Client: The target is the preprotein translocase subunit SecD from Pseudomonadota, possibly just one domain: MKAQDLLPDNVNKGHFNNIEVRKGTVGAFLINAKVWLDSTSSTIQRHEAEQDIIEAIPALRALGLFDILDVREHALKALIQSQ

The starting binder is a nanobody: EVQLVESGGGVVQPGGSLRLSCAASGFTDNKNLMYWYRQAAGIERELIASILSSGSAGYVKSVKGRFTISRDNSENTMYLQMNSLRAEDTGLYYCAKRPPNPGGAGGPGAPREVYWGQGTLVTVSS

Where do they meet?

Consultant: On a largely helical surface beside a short strand. The binder's CDR1 and CDR2 loops gather around target His47, Glu48 and Gln51, while CDR3 reaches target Arg22, Ile31 and the acidic Glu48, Asp52 and Glu55. Numbering is sequential along each chain, not by an antibody scheme. All structures and binding effects here are computed, with no experimental test.

Client: What comes of valine in place of Leu33 in CDR1 and tyrosine in place of Arg98 in CDR3?

Consultant: Predicted affinity falls sharply. In the incumbent, the best design so far, Leu33 rests against target His47, Glu48 and Gln51, and Arg98 forms salt bridges with the acidic patch. The variant has no reliable pose, but losing that positive charge is a plausible cost.

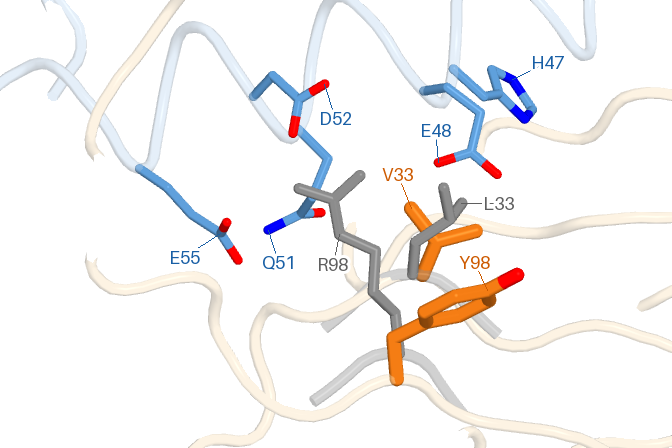
Val33 and Tyr98 overlaid on the earlier pose near target His47, Glu48 and Asp52, with old side chains gray, new ones orange and target residues blue. In every panel, a dashed line is a polar contact in that particular model; the text follows the consensus of the predictions, so the two can differ.

Client: And asparagine in place of Ser56 in CDR2, with arginine in place of Gly103 in CDR3?

Consultant: Computed binding goes down. Position 56 keeps its backbone hydrogen bond to target His47 but loses the side-chain one. Arg103 only grazes target Glu20, giving up glycine's backbone pairing with target Arg22, and Leu33 loses its bond to target Gln51.

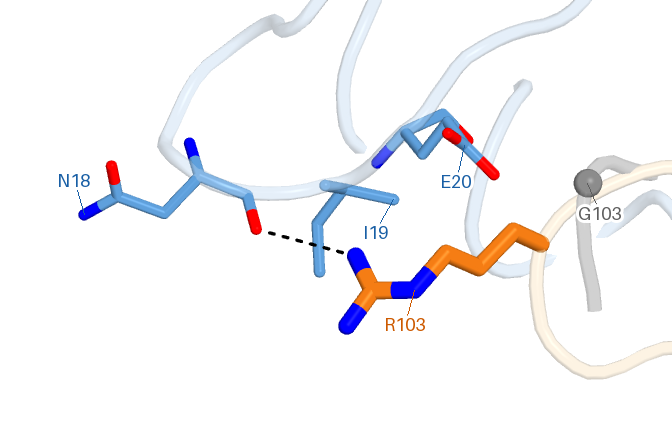
Arginine in place of Gly103, beside target Asn18, Ile19 and Glu20.

Client: What about tyrosine in place of Leu33 and lysine in place of Gly104?

Consultant: The pair is expected to reduce affinity greatly. Tyrosine may be too bulky for leucine's spot on the target helix, whereas Gly104 makes only light contact. With no dependable pose, neither replacement can be singled out.

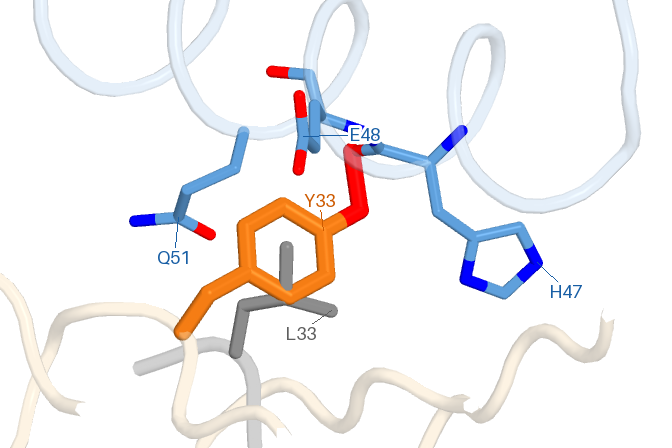
Tyrosine in place of Leu33, beside target His47, Glu48 and Gln51.

Client: Asparagine in place of Ser56 again, now with phenylalanine in place of Pro108 in CDR3?

Consultant: Predicted affinity falls. Pro108 lies against target Ile31, and its ring may also shape the loop. The new contacts are uncertain, and replacing Ser56 could contribute too.

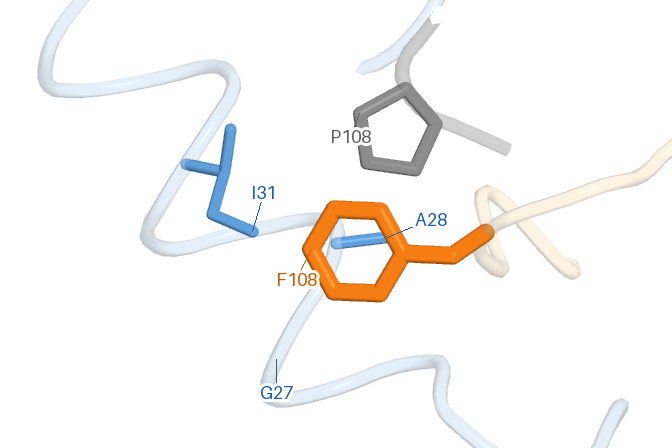
Phenylalanine in place of Pro108, overlaid on the earlier pose near target Ala28 and Ile31.

Client: How about histidine in place of Leu52 in CDR2 and serine in place of Ala105 in CDR3?

Consultant: Computed binding goes down steeply. Leu52 leans on target His47, and Ala105 on target Arg22. Both become more polar, but the variant cannot be placed well enough to show the cause.

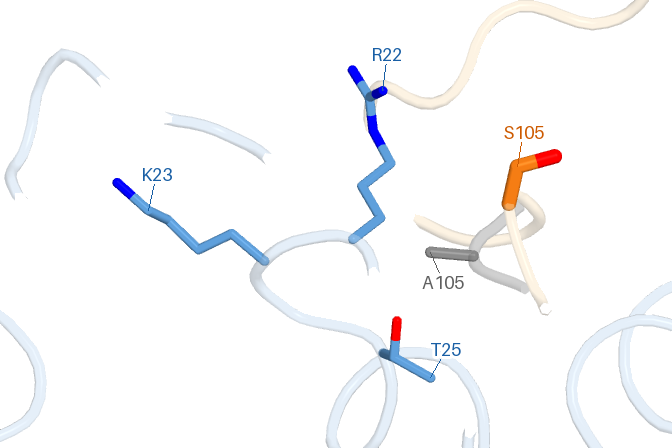
Serine in place of Ala105, near target Arg22, Lys23 and Thr25.

Client: Threonine in place of Ile51 in CDR2, with phenylalanine in place of Gly104?

Consultant: Predicted affinity is about level, so the incumbent stays. Position 51 still just brushes target His47. Phe104 gains packing against target Asp52, perhaps offset by the loss of Ser56's backbone bond to target His47 and Arg98's salt bridge to target Glu48.

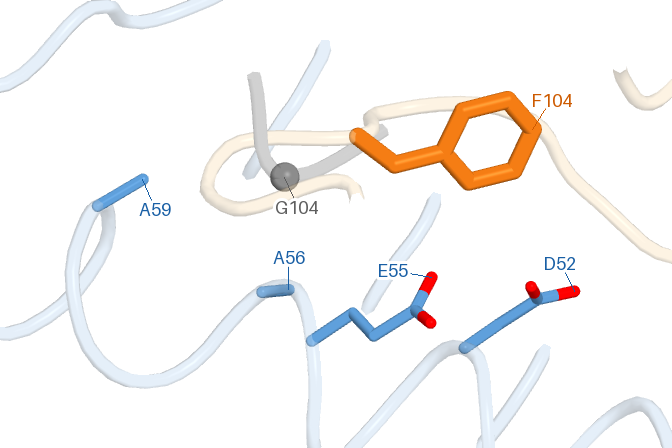
Phenylalanine in place of Gly104, near target Asp52, Glu55 and Ala56.

Client: What of the trial with histidine in place of Ala57 in CDR2 and glutamine in place of Gly106 in CDR3?

Consultant: It is expected to reduce affinity. Ala57 skims target Thr43 and His47, and Gly106 skims target Ala28, Asn32 and Asp52. Those faint contacts and an uncertain new pose leave the result unexplained.

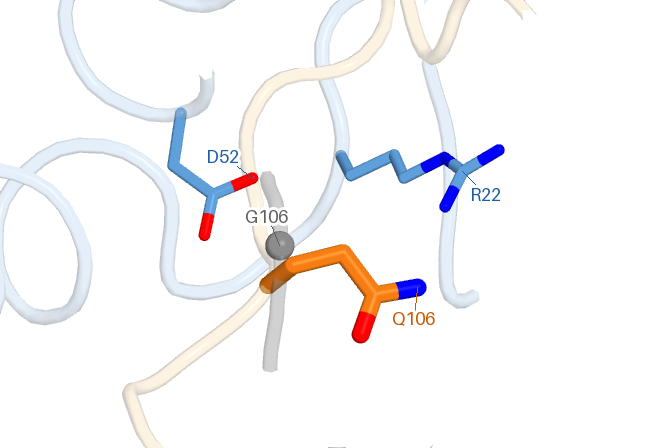
Glutamine in place of Gly106, near target Arg22 and Asp52.

Client: Within CDR3, lysine in place of Pro100 and serine in place of Ala105?

Consultant: Computed binding hardly moves, and neither is kept. Position 100 remains marginal to target Glu55. Ser105 trades packing on target Arg22 for packing and a hydrogen bond with target Asp52, and Pro108 gains contact with target Asn32. Serine's tolerance here casts suspicion on His52 in the earlier pairing.

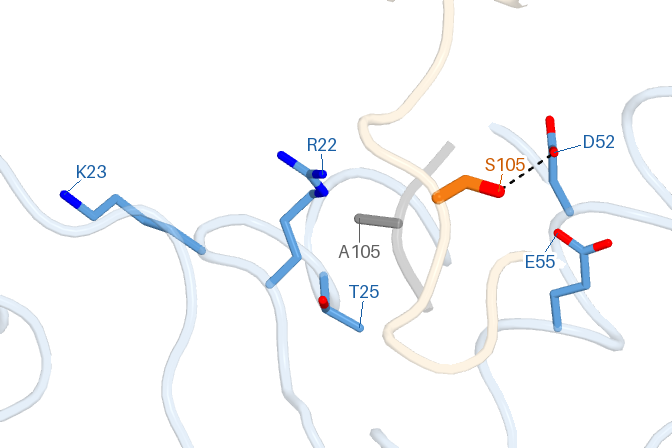
Serine in place of Ala105, near target Arg22, Asp52 and Glu55.

Client: Tyrosine in place of Leu52 and valine in place of Ala57?

Consultant: Predicted affinity falls a long way. Both side chains grow beside target His47, so crowding is possible, though there is no trustworthy pose to confirm it.

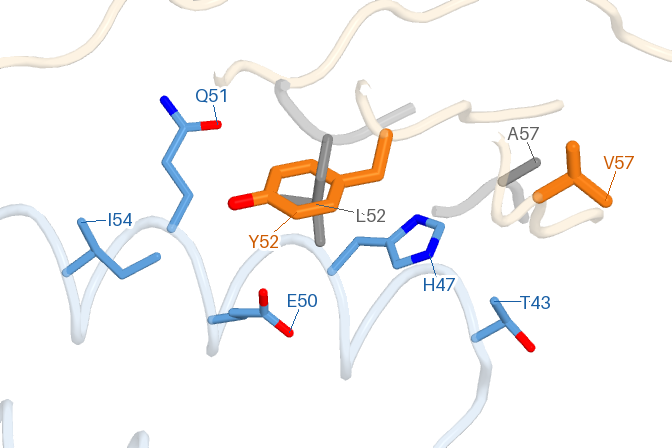
Binder Tyr52 and Val57, near target Thr43, His47 and Glu50.

Client: Lysine in place of both Gly58 in CDR2 and Arg112 in CDR3?

Consultant: Computed binding goes down. Gly58 sits close to target Thr43, Ile44 and His47, where a long side chain may not fit. Lys112 keeps the charge but might not reproduce arginine's salt bridge to target Asp52. The variant's placement is unresolved.

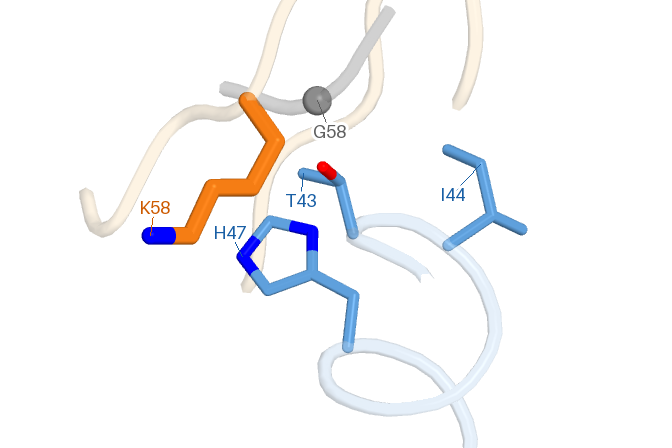
Lysine in place of Gly58, near target Thr43, Ile44 and His47.

Client: Glycine in place of Ala105 and leucine in place of Gly107?

Consultant: Predicted affinity rises, making this the incumbent. Position 105 loosens its contact with target Arg22, but Leu107 settles against target Ala28, where Gly107 has no stable contact, and Pro108 reaches target Asn32. Added nonpolar packing probably helps, though neither replacement is tested alone.

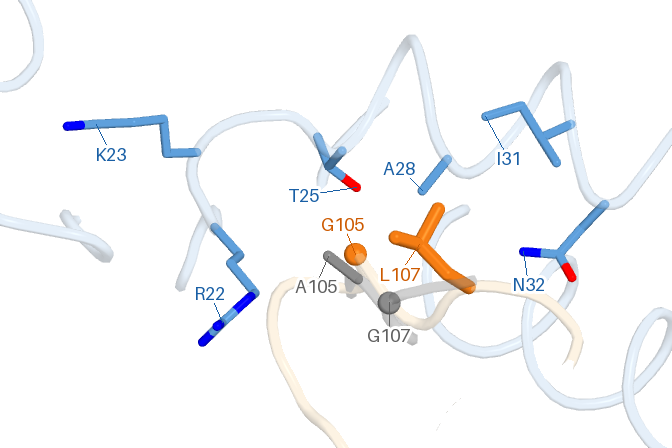
Binder Gly105 and Leu107, near target Arg22, Ala28 and Ile31.

Client: From there, leucine in place of Gly106 and proline in place of Glu113, both in CDR3?

Consultant: Computed binding is essentially unchanged, so neither carries forward. Position 106 bonds to target Asn32 through its backbone with either residue, and position 113 makes no lasting contact. Leu107 adds packing on target Ile31 without evident benefit.

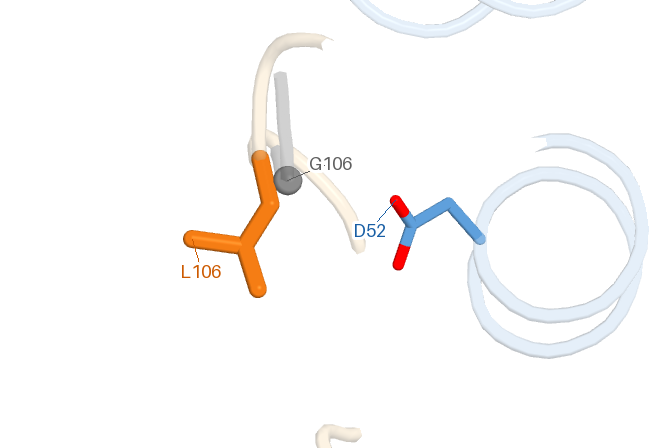
Leucine in place of Gly106, near target Asp52.

Client: Leucine in place of Gly58 and tryptophan in place of Pro108?

Consultant: These are expected to reduce affinity severely. The incumbent's Pro108 fits against target Ile31, Asn32 and Val35, while Gly58 lies near target Ile44. No reliable pose emerges, but limited room would fit the earlier trials at both positions.

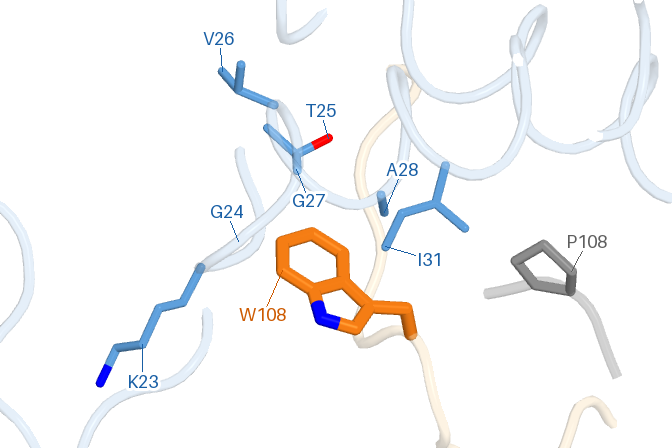
Tryptophan in place of Pro108, overlaid on the earlier pose near target Gly27, Ala28 and Ile31.

Client: Methionine in place of Ser56 and glutamate in place of Gly106?

Consultant: Predicted affinity falls. Glu106 gains a salt bridge to target Arg22, yet Gly103's backbone pairing with that arginine disappears. Met56 lacks serine's hydroxyl bond to target His47, and Leu52 loses contact with target Glu50. The new charge pair apparently cannot cover those losses.

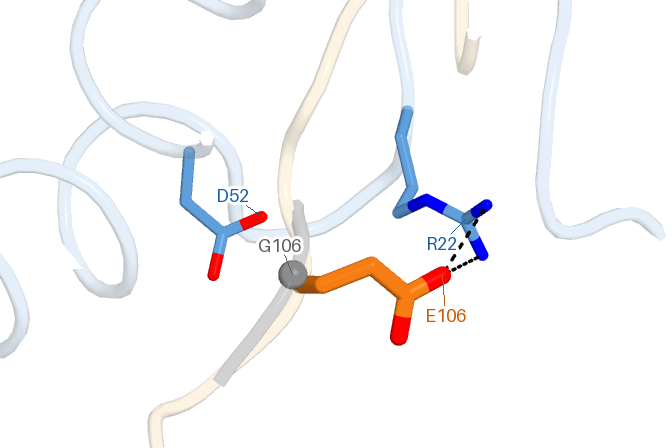
Glutamate in place of Gly106, near target Arg22 and Asp52.

Client: In CDR3, alanine in place of Pro102 and glutamate in place of Gly104?

Consultant: Computed binding goes down. Glu104 now rests on target Arg22, but Ala102 gives up proline's packing on target Glu20. Backbone bonds vanish from Asn101 to target Glu55 and from Gly103 to target Arg22 and Thr25, suggesting a shifted loop.

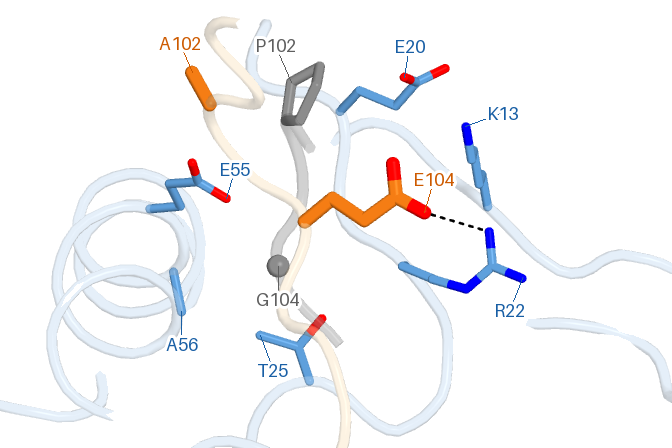
Binder Ala102 and Glu104, near target Glu20, Arg22 and Glu55.

Client: In CDR1, phenylalanine in place of Asp29 and serine in place of the binder's Asn32?

Consultant: This pair is expected to enhance affinity and joins the incumbent. Position 29 has no stable contact either way, and position 32 only grazes target Gln51. Binder Lys31 gains a backbone bond to that glutamine, while Arg98 and Arg112 lose salt bridges to target Glu48 and Leu52 leaves target Glu50. The contacts do not readily explain the gain.

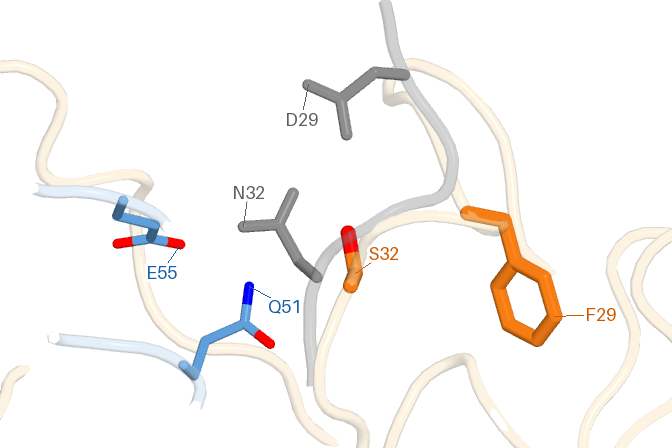
Binder Phe29 and Ser32, with target Gln51 and Glu55.

Client: In CDR2, leucine in place of Ser50 and asparagine in place of Leu52?

Consultant: Predicted affinity falls. Leu50 packs against target Ile44 and His47 but cannot make serine's hydrogen bond to the histidine. Asn52 keeps its His47 contact and bonds to target Glu50, while Lys31 loses its bond to target Gln51. The lost bonds may outweigh the gains.

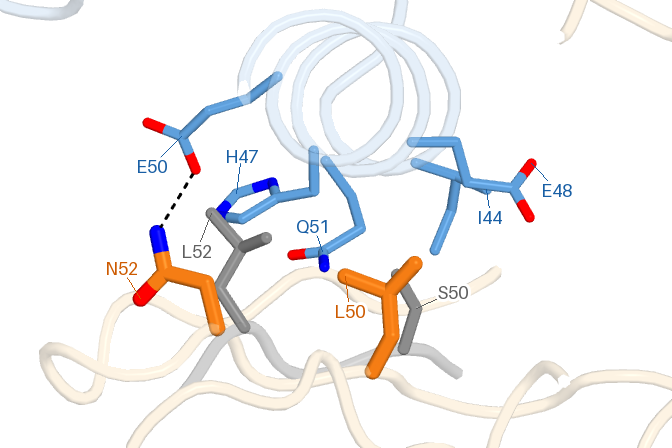
Binder Leu50 and Asn52, near target Ile44, His47 and Glu50.

Client: Alanine in place of Arg98 and asparagine in place of Gly103?

Consultant: Computed binding goes down. Asn103 preserves the backbone bonds to target Arg22 and Thr25 and adds packing on target Glu20. Ala98 forfeits salt bridges to target Asp52 and Glu55, making it the likelier cause.

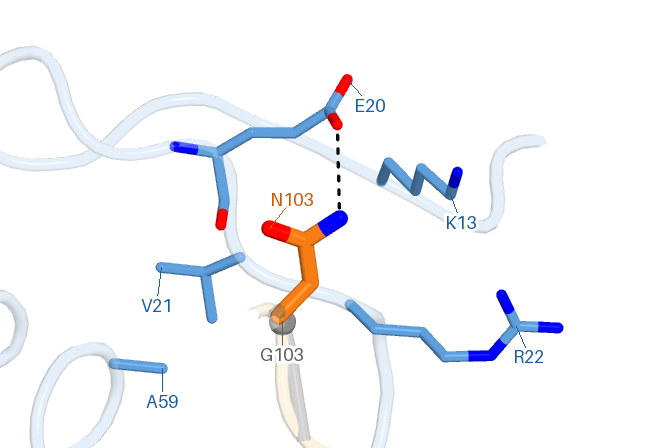
Asparagine in place of Gly103, near target Glu20, Val21 and Arg22.

Client: Isoleucine in place of Pro102 and glutamate in place of Ala110, both in CDR3?

Consultant: Computed binding goes up, and both are kept. Ile102 packs against target Glu20, which proline only brushes in the preceding incumbent, while position 110 still lacks a steady partner. Ser50 gains packing on target Ile44, Arg98 on target Glu48, and Asn101 bonds to the backbone of target Asp52, suggesting a closer overall fit.

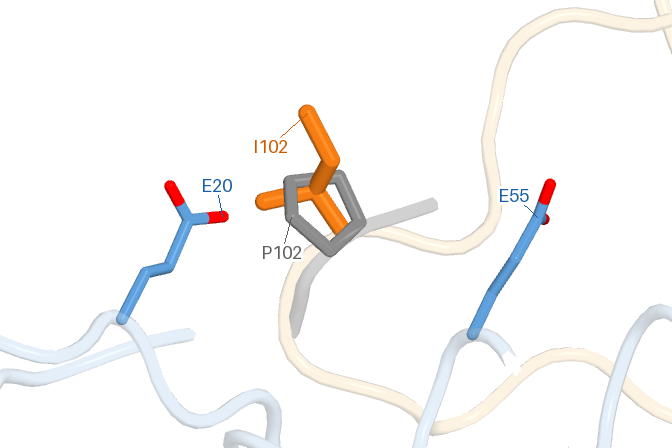
Isoleucine in place of Pro102, near target Glu20 and Glu55.

Client: Which design is best overall?

Consultant: The one carrying Phe29, Ser32, Ile102, Gly105, Leu107 and Glu110, with predicted binding far better than the start and a confidently modelled interface: EVQLVESGGGVVQPGGSLRLSCAASGFTFNKSLMYWYRQAAGIERELIASILSSGSAGYVKSVKGRFTISRDNSENTMYLQMNSLRAEDTGLYYCAKRPPNIGGGGLPGEPREVYWGQGTLVTVSS

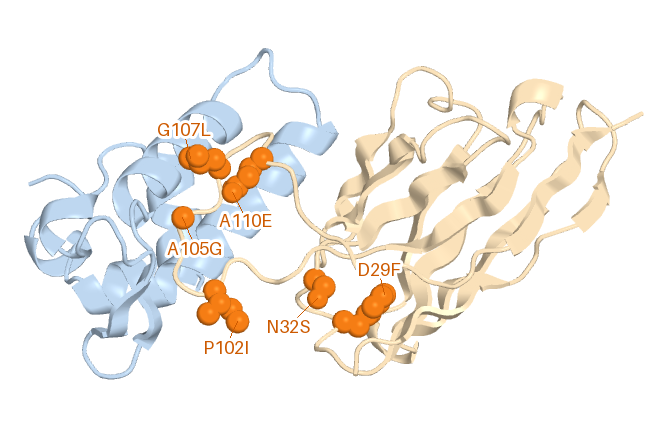
The final complex, with the target pale blue, the binder pale orange and side chains that differ from the start as orange spheres.

Client: What does this target want from a binder?

Consultant: Replacements come in pairs, so individual preferences are inferences. Around target His47, the predictions favor leucines at binder positions 33 and 52 and small hydrogen-bonding serines at 50 and 56. They favor arginines at 98 and 112 facing target Asp52.

Elsewhere in CDR3, they favor nonpolar Ile102 against target Glu20, a backbone at 103 that can bond to target Arg22 and Thr25, and Leu107 and Pro108 over target Ala28, Ile31 and Val35. They argue against aromatic residues at 33, 52 or 108, larger side chains at 57 or 58, removing the charge at 98, and new contacts that cost the loop its backbone hydrogen bonds.